# Design review: a minibinder against a Yersiniaceae GntR family transcriptional regulator

Target sequence: MVYAEVVKFLRDRVNSLEYKVGDIFPSEQKLAIALNISRNTLRKAMTVLVDEGLLEKRHGSGTYIRNKNIQPNISALKSFSENAQQAGKNCTSKVLKFMVIKSDANISSQLRIKNGDQVYYIRRLRFIDDKPVQLEDTWMSVALFPDLSLRDMVNSKFAYIELNCGMTIAGCYETFMPIIPDKEVANLLKISPREPALQLTTQAIDIKGVHLDYSLLTSNVHEFRVKYFWPRQRPENNSP

Starting binder, 66 residues: MDEEKKRIVIAFIVEYIYKRYGLDVEIKLKFEGDTVIANITDKKTGKWQQLTILNTDFFIDLLLNH

Here is the predicted structure of the unmutated complex.
Amino acid sequence: MVYAEVVKFLRDRVNSLEYKVGDIFPSEQKLAIALNISRNTLRKAMTVLVDEGLLEKRHGSGTYIRNKNIQPNISALKSFSENAQQAGKNCTSKVLKFMVIKSDANISSQLRIKNGDQVYYIRRLRFIDDKPVQLEDTWMSVALFPDLSLRDMVNSKFAYIELNCGMTIAGCYETFMPIIPDKEVANLLKISPREPALQLTTQAIDIKGVHLDYSLLTSNVHEFRVKYFWPRQRPENNSP
Amino acid sequence: MDEEKKRIVIAFIVEYIYKRYGLDVEIKLKFEGDTVIANITDKKTGKWQQLTILNTDFFIDLLLNH
């Protein structure tokens, strides 16, 4: 990888939805191995992100997400990105469930494992400024991830997969679908059970084609900032 | 799908992807009835995403009313 490509890759990782402010970021050693580049090249690239204020090195503890950038380079989207308060908002998570269960036919099919194989079932509730915005249900193979812990899920599932397990995520399948949530989900998200929510189904795939997880994310619509994609509703909208 | 609805879906996909990958991506869209499929590739890393939106009319109504 060319040095500029390494910097771009790391910046995109920092700014992805898998990390929030305060999360631990992978170490220089683990990233250098994962990307098959020299430690000196990676250290220089990480220093760029530290200098930009995206990462923070804490002596003896590691590197952490300090801030996230709004991407500045598309003029038509700048008006939507004026709400840069996203990048500075307090994002937290709470693990509501963490258990081992036997997979059913749907879960086993999504993970490409045998029906009845053991899976972790993890339920997380994500908050922005202490308001619940997203409920995540995740299933992961116990056989593939035998040492997965509660702390790994609190910190970063993505970091656990890539750094502790040495896997490289190649891509993902994502499907959006509006749903009417059940009462439990509506209560957790603090929305009316008659109010629609947005469900996202995801599957991460590594470079060898291995299915790494299966997740259902249920969100209230405000998380996706629908108001910022649509022209402001002003009386002067006088289209014929 | 009419042109106004296509524009809204494209704007959503662009903003969603922009926040995750920045502008250095290739996006290929396919509109099939009430389903939209976006294939996204990071031009530098080759990392890919396939994003599907089911029930696009209802999805758009949800976005516009919130």

The site on this GntR family regulator centres on an exposed strand. Strand 3 of the starting binder lies alongside it, with W48, Q50, T52 and L54 making backbone hydrogen bonds to target A170, C172, E174 and F176. From binder helix 1, F12 and Y16 reach target F176, while Y16 and R20 make polar contacts with target E174. Binder helix 2 sets F58, F59 and L62 against a hydrophobic patch formed by target F176, P178, P196, L198 and V221.

All structures and outcomes here are computed from models of the interface, not measured. Each round mutates the template, meaning the best design so far.

## 1. E15L

Binder E15, in helix 1, only grazes target F229. With leucine in its place, computed binding goes down sharply, and the starting design remains the template.

The variant has no reliably predicted placement on the target, so contacts cannot explain the loss. One possibility is that this part of the helix needs a charged or polar side chain.

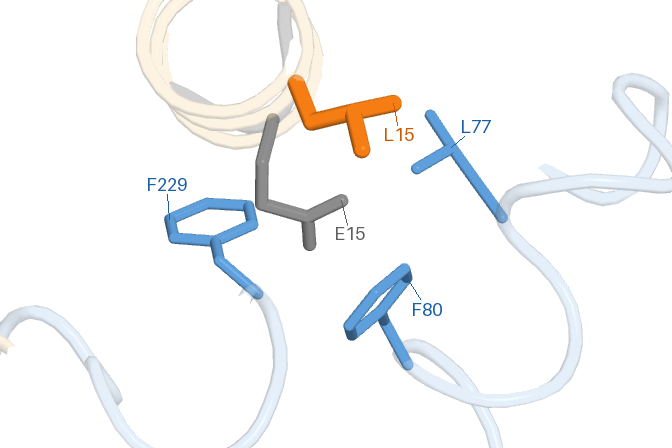
Binder E15L with target L77, F80 and F229, showing the old side chain in gray, the new one in orange and target residues in blue. These views use one predicted model apiece and draw its polar contacts as dashes; a bond that most other predictions lack is treated as absent in the text.

## 2. L51I

In binder strand 3, L51 rests against target E174 and F176. Changing it to isoleucine makes the modelled interaction stronger, and L51I enters the template.

The binder repositions, with I51 contacting target F176 but no longer E174. Isoleucine branches close to the backbone and favors an extended chain, so it may steady the pairing strand while keeping a hydrophobic contact with the ring.

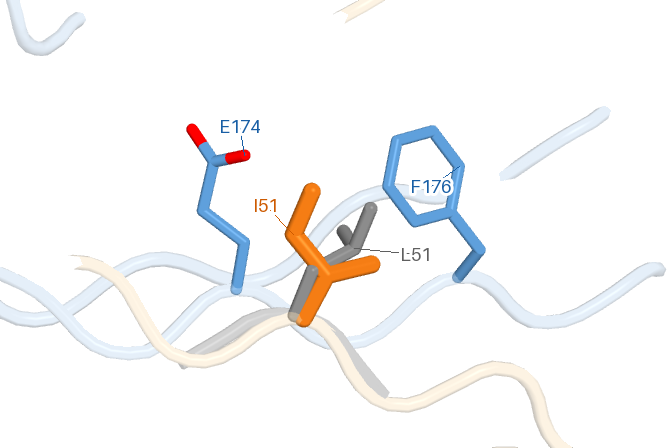
Binder L51I beside target E174 and F176.

## 3. Y16G+L64F

Binder Y16, in helix 1, lies against target E174 and F176 and hydrogen bonds to the former, whereas L64 in helix 2 has no consistent target contact. The pair of mutations is predicted to diminish binding greatly and is dropped.

The model cannot place this variant with confidence. Glycine removes both ring and hydroxyl and tends to destabilize helices, which makes Y16G the likelier cause, although its effect is not separated from that of L64F.

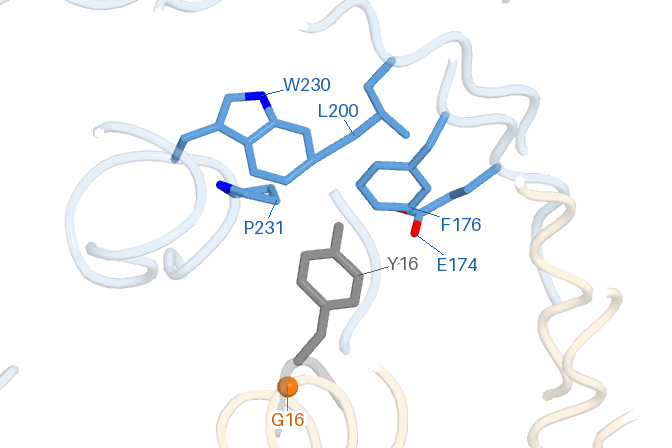
Binder Y16G among target E174, F176, L200, W230 and P231.

## 4. Y21W+L23E

Both positions lie in the binder loop after helix 1, where Y21 makes no lasting target contact and L23 brushes target I74. Computed binding goes up, and both mutations are carried forward.

The binder settles differently, yet neither W21 nor E23 holds a contact with the target. The gain may be indirect, perhaps through loop shape or a glutamate better suited to solvent than leucine, and it cannot be assigned to either mutation alone.

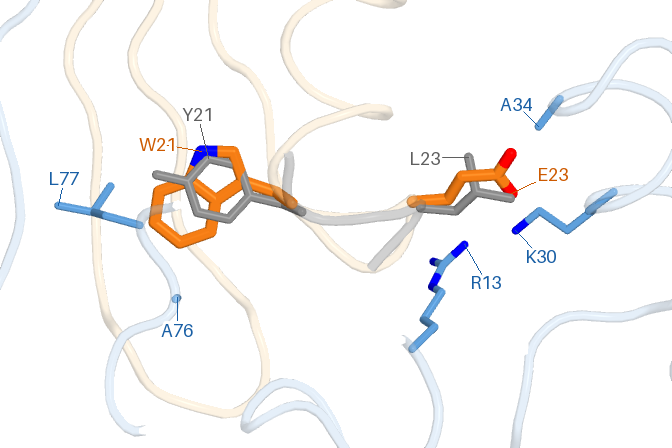
Binder Y21W+L23E, shown with target R13, K30, A34, A76 and L77.

## 5. K19D

Near the end of binder helix 1, K19 makes marginal contact with target K78. Reversing its charge leaves computed binding about level, so the template keeps lysine.

In an altered pose, D19 skims target N73, K78 and Y228. An acid near a target lysine looks attractive, but the contact is probably too glancing to matter.

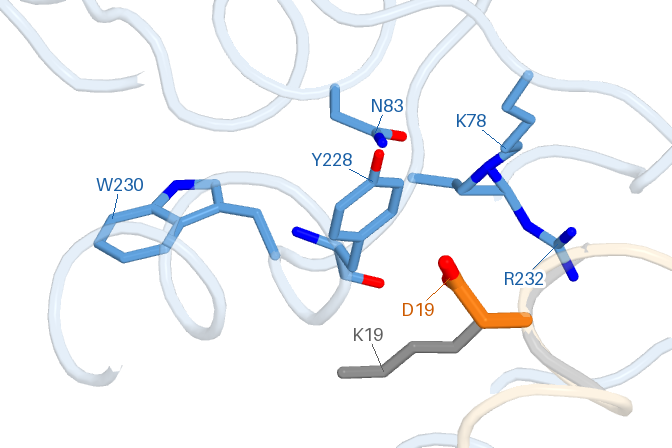
Binder K19D with target K78, N83, Y228, W230 and R232.

## 6. A11S+F59W

Binder A11 in helix 1 just reaches target F229, while F59 in helix 2 sits against target F176, P178 and L198. With both mutated, the modelled interaction gets weaker, and neither change is kept.

S11 has no regular target partner, and W59 retains target P178 and L198 but trades F176 for F229. As the binder moves, its I8 gains target F229 and its L62 loses target P178. The larger ring may fit the patch poorly, though serine's lower helix preference could also contribute.

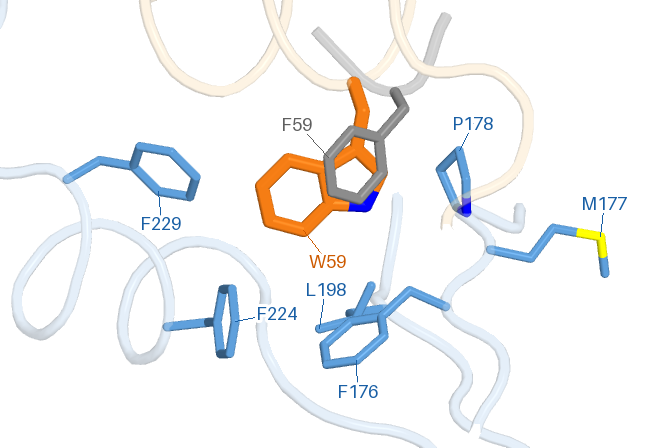
Binder F59W amid target F176, M177, P178, L198, F224 and F229.

## 7. H66N

H66, the binder's C-terminal residue, has no persistent target contact in the template. Asparagine here makes little difference to predicted binding and is not adopted.

The pose changes and N66 lightly touches target H222 and R225. A chain end is often mobile, which may be why these contacts add so little.

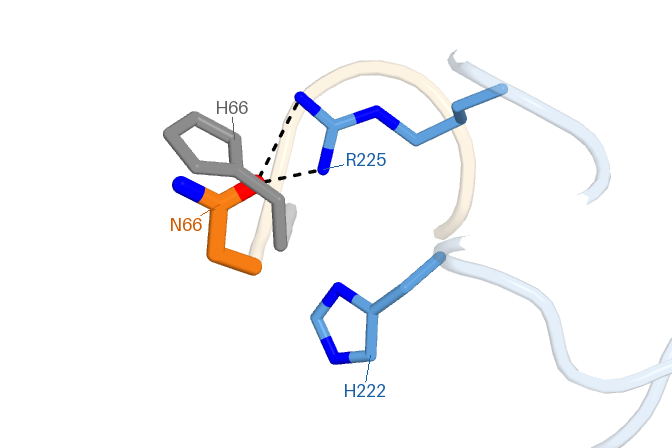
Binder H66N near target H222 and R225.

## 8. L62D+L64Y

In binder helix 2, L62 covers target P178, P196 and V221, and L64 now leans on target W230. Computed binding goes down with this pair, and the template stands.

D62 stays against the target prolines but loses V221, while Y64 gives up target W230 and only grazes V226. The accompanying shift also separates binder L54 from target M177. A carboxylate on a hydrophobic patch is a plausible cost, but either mutation could be responsible.

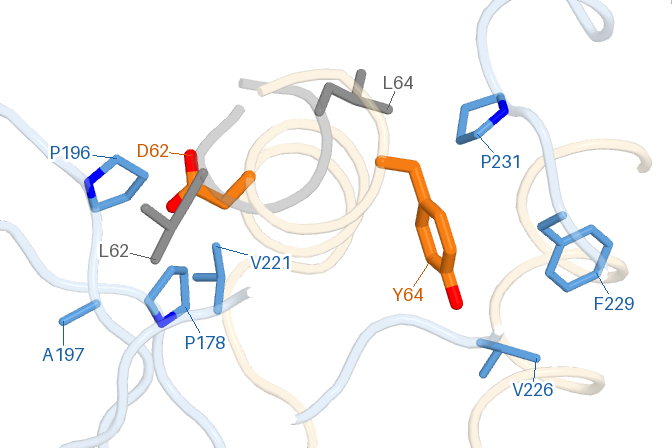
Binder L62D+L64Y with target P178, P196, A197, V221, V226, F229 and P231.

## 9. A11Q

Binder A11, in faint contact with target F229 from helix 1, becomes glutamine. The modelled interaction is about as strong as before, so alanine stays.

With the binder repositioned, Q11 lies against target R232 and hydrogen bonds to it. The new bond may merely repay the cost of displacing water and ordering flexible side chains.

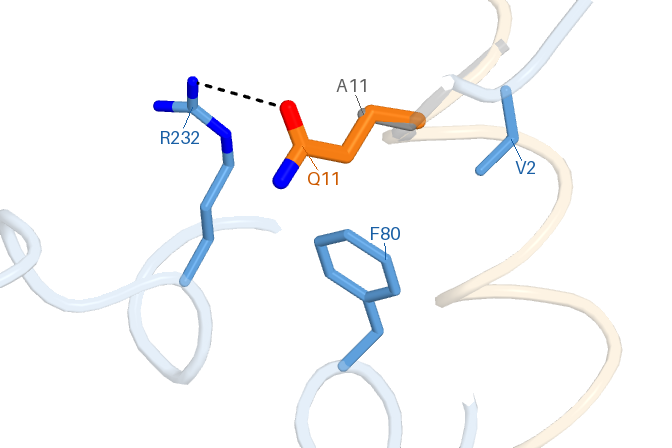
Binder A11Q, shown with target V2, F80 and R232.

## 10. F58A

The ring of binder F58, in helix 2, rests on target P178 and P196. Cutting it back to alanine leaves predicted binding essentially unchanged, and the template retains F58.

A58 scarcely reaches target P178, and binder F59 loses that proline too as the pose adjusts. The F58 ring apparently contributes less than its contacts suggest.

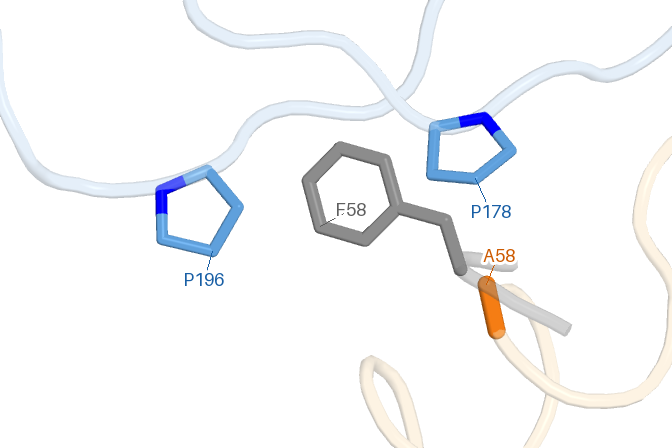
Binder F58A beside target P178 and P196.

## 11. I8L

Binder I8, in helix 1, has no stable contact with the target at this stage. Computed binding holds steady with leucine, which is not carried forward.

L8 likewise finds no partner, and a shift takes binder F59 off target P178. Exchanging similar hydrophobic residues away from close contact plausibly changes little.

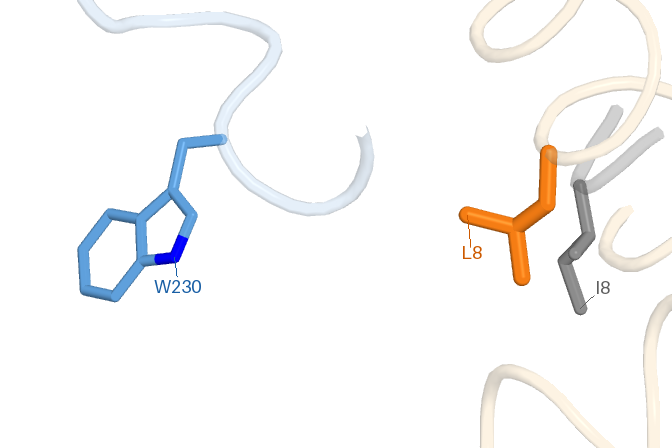
Binder I8L with target W230.

## 12. Q49F

In binder strand 3, Q49 contacts target C172 and hydrogen bonds to target E174. Phenylalanine is predicted neither to boost nor to diminish binding appreciably, and Q49 remains.

In the adjusted pose, F49 lies over both target residues without the side-chain hydrogen bond. Added packing may compensate for the lost polar contact.

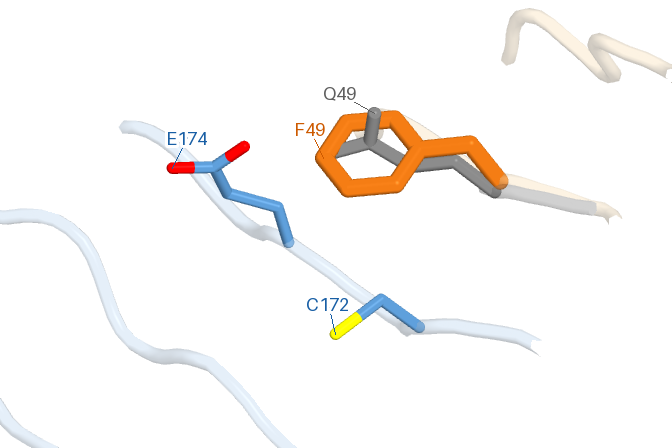
Binder Q49F beside target C172 and E174.

## 13. L62K

Binder L62, seated on target P178, P196 and V221, is now mutated alone. With lysine the modelled interaction gets weaker, so leucine is retained.

K62 keeps no regular hold on the target, and the displaced binder loses a salt bridge between its K47 and target E162. Together with round 8, this suggests that the patch prefers a hydrophobic side chain to a charge of either sign.

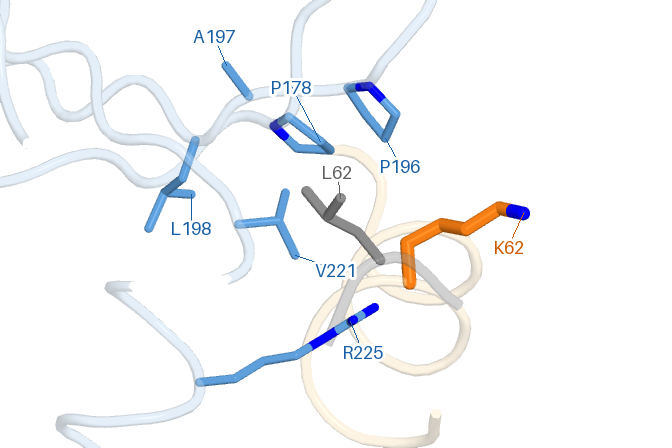
Binder L62K with target P178, P196, A197, L198, V221 and R225.

## 14. K19P

Binder K19, which brushes target K78 from the end of helix 1, becomes proline. The mutation is predicted to boost binding and joins the template.

P19 itself has no consistent target contact. In the new pose, binder E4 packs against and hydrogen bonds to target Y228, and binder E15 meets target I74, while the salt bridge from binder K47 to target E162 is lost. Since aspartate here was neutral, removing lysine seems insufficient. Proline may instead reshape the helix end and change how helix 1 meets the target.

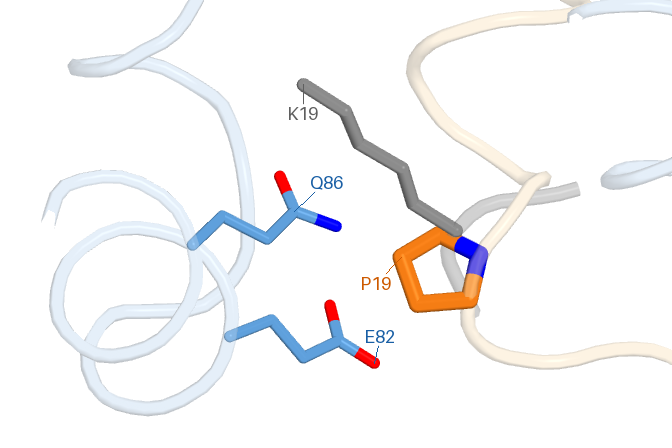
Binder K19P, shown with target E82 and Q86.

## 15. F59Q

In the current template, binder F59 presses on target F176 and L198 from helix 2. Glutamine sends computed binding down steeply and is rejected.

Q59 contacts target F176, M177, P178 and L198 and even hydrogen bonds to the F176 backbone. However, the binder shifts, its E4 losing target Y228 and its E15 losing target I74. An amide is probably a poor substitute for a ring in these hydrophobic surroundings, however many neighbors it touches.

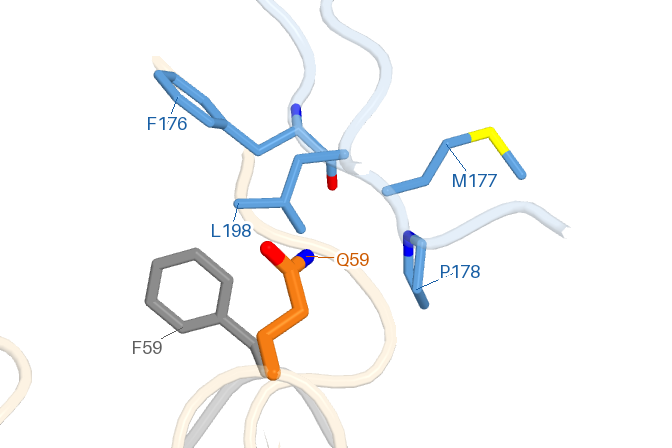
Binder F59Q among target F176, M177, P178 and L198.

## 16. F59A

The same binder ring, against target F176 and L198, is trimmed to alanine. The modelled interaction gets weaker, though less severely than with glutamine, and F59 stays.

A59 reaches only target P178. Binder H66 gains target H222 in the changed pose, but binder E4 and L63 lose target Y228 and V226 respectively. Alanine likely leaves the patch underfilled while avoiding the extra cost of burying a polar group.

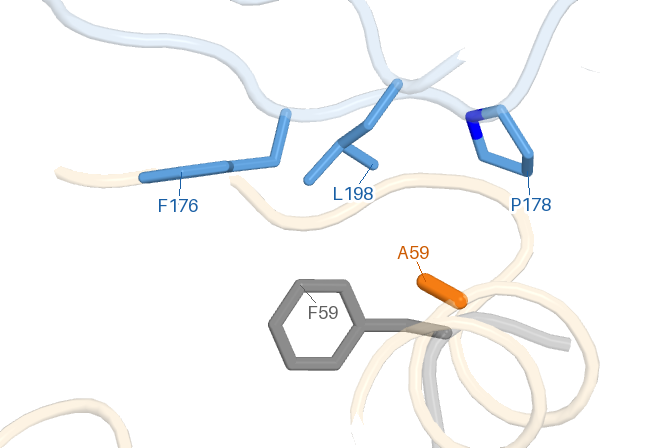
Binder F59A with target F176, P178 and L198.

## 17. Q50V+L54K

In binder strand 3, Q50 pairs with the backbone of target C172 and E174 and rests on Y173. Binder L54 pairs with target F176 and lies over T175 and M177. Computed binding is about the same after both mutations, and the template is unchanged.

V50 and K54 preserve those contacts, although a shift costs binder E4, E15 and L63 their packing against target Y228, I74 and V226 respectively. These strand positions probably work mainly through the backbone, but opposing effects of the two mutations cannot be excluded.

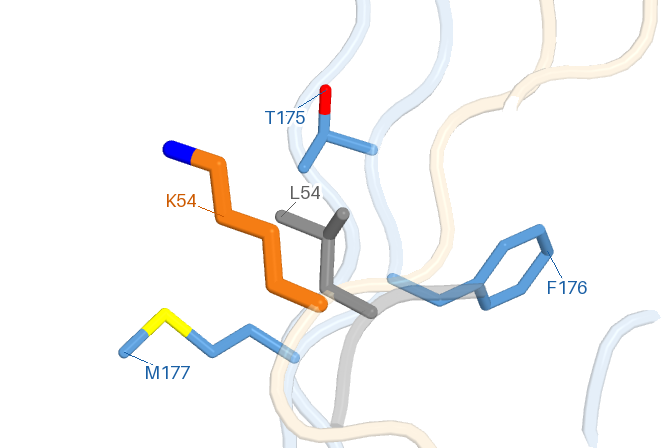
Binder L54K beside target T175, F176 and M177.

## The resulting design

The best design is the template from round 14, carrying L51I+Y21W+L23E+K19P. Its modelled interaction is far stronger than that of the starting design, and its interface is predicted with confidence.

Final sequence: MDEEKKRIVIAFIVEYIYPRWGEDVEIKLKFEGDTVIANITDKKTGKWQQITILNTDFFIDLLLNH

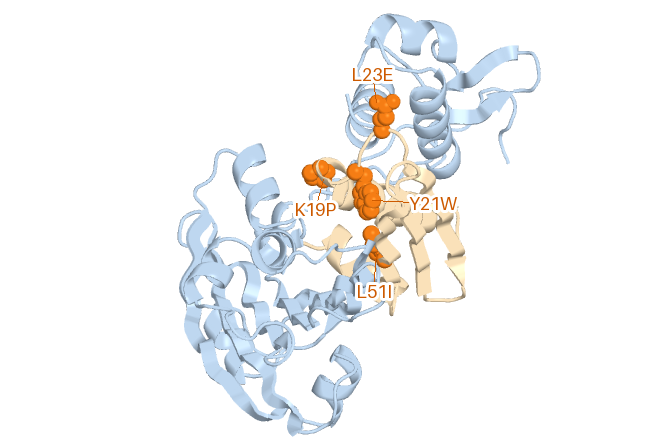
The final complex, with the target in pale blue, the binder in pale orange and side chains that differ from the start as orange spheres.

## What this target wants from a binder

The predictions favor a binder strand paired with target A170 to F176 through the backbone of positions 48, 50, 52 and 54. Isoleucine is preferred to leucine at binder position 51, facing target F176, while positions 49, 50 and 54 tolerate the replacements tried.

On binder helix 2, the models favor phenylalanine at 59 against target F176 and L198, and leucine at 62 against target P178 and P196. The ring at binder position 58 appears dispensable. On helix 1, they support keeping aromatic F12 and Y16 against target I74, L77 and F176, although F12 is never varied and Y16 changes only in a pair. They also favor binder E15, which forms salt bridges with target R11 and K78 in the final model. Binder P19 and the W21 and E23 pair improve predicted binding without steady contacts of their own, so the end of this helix and its loop deserve attention.

The predictions argue against small or polar residues at binder position 59, charge at 62 and leucine at 15. Less certainly, because each comes with a second mutation, they disfavor glycine at 16 and tryptophan at 59. New polar contacts from binder positions 11, 19 and 66 bring no clear computed gain.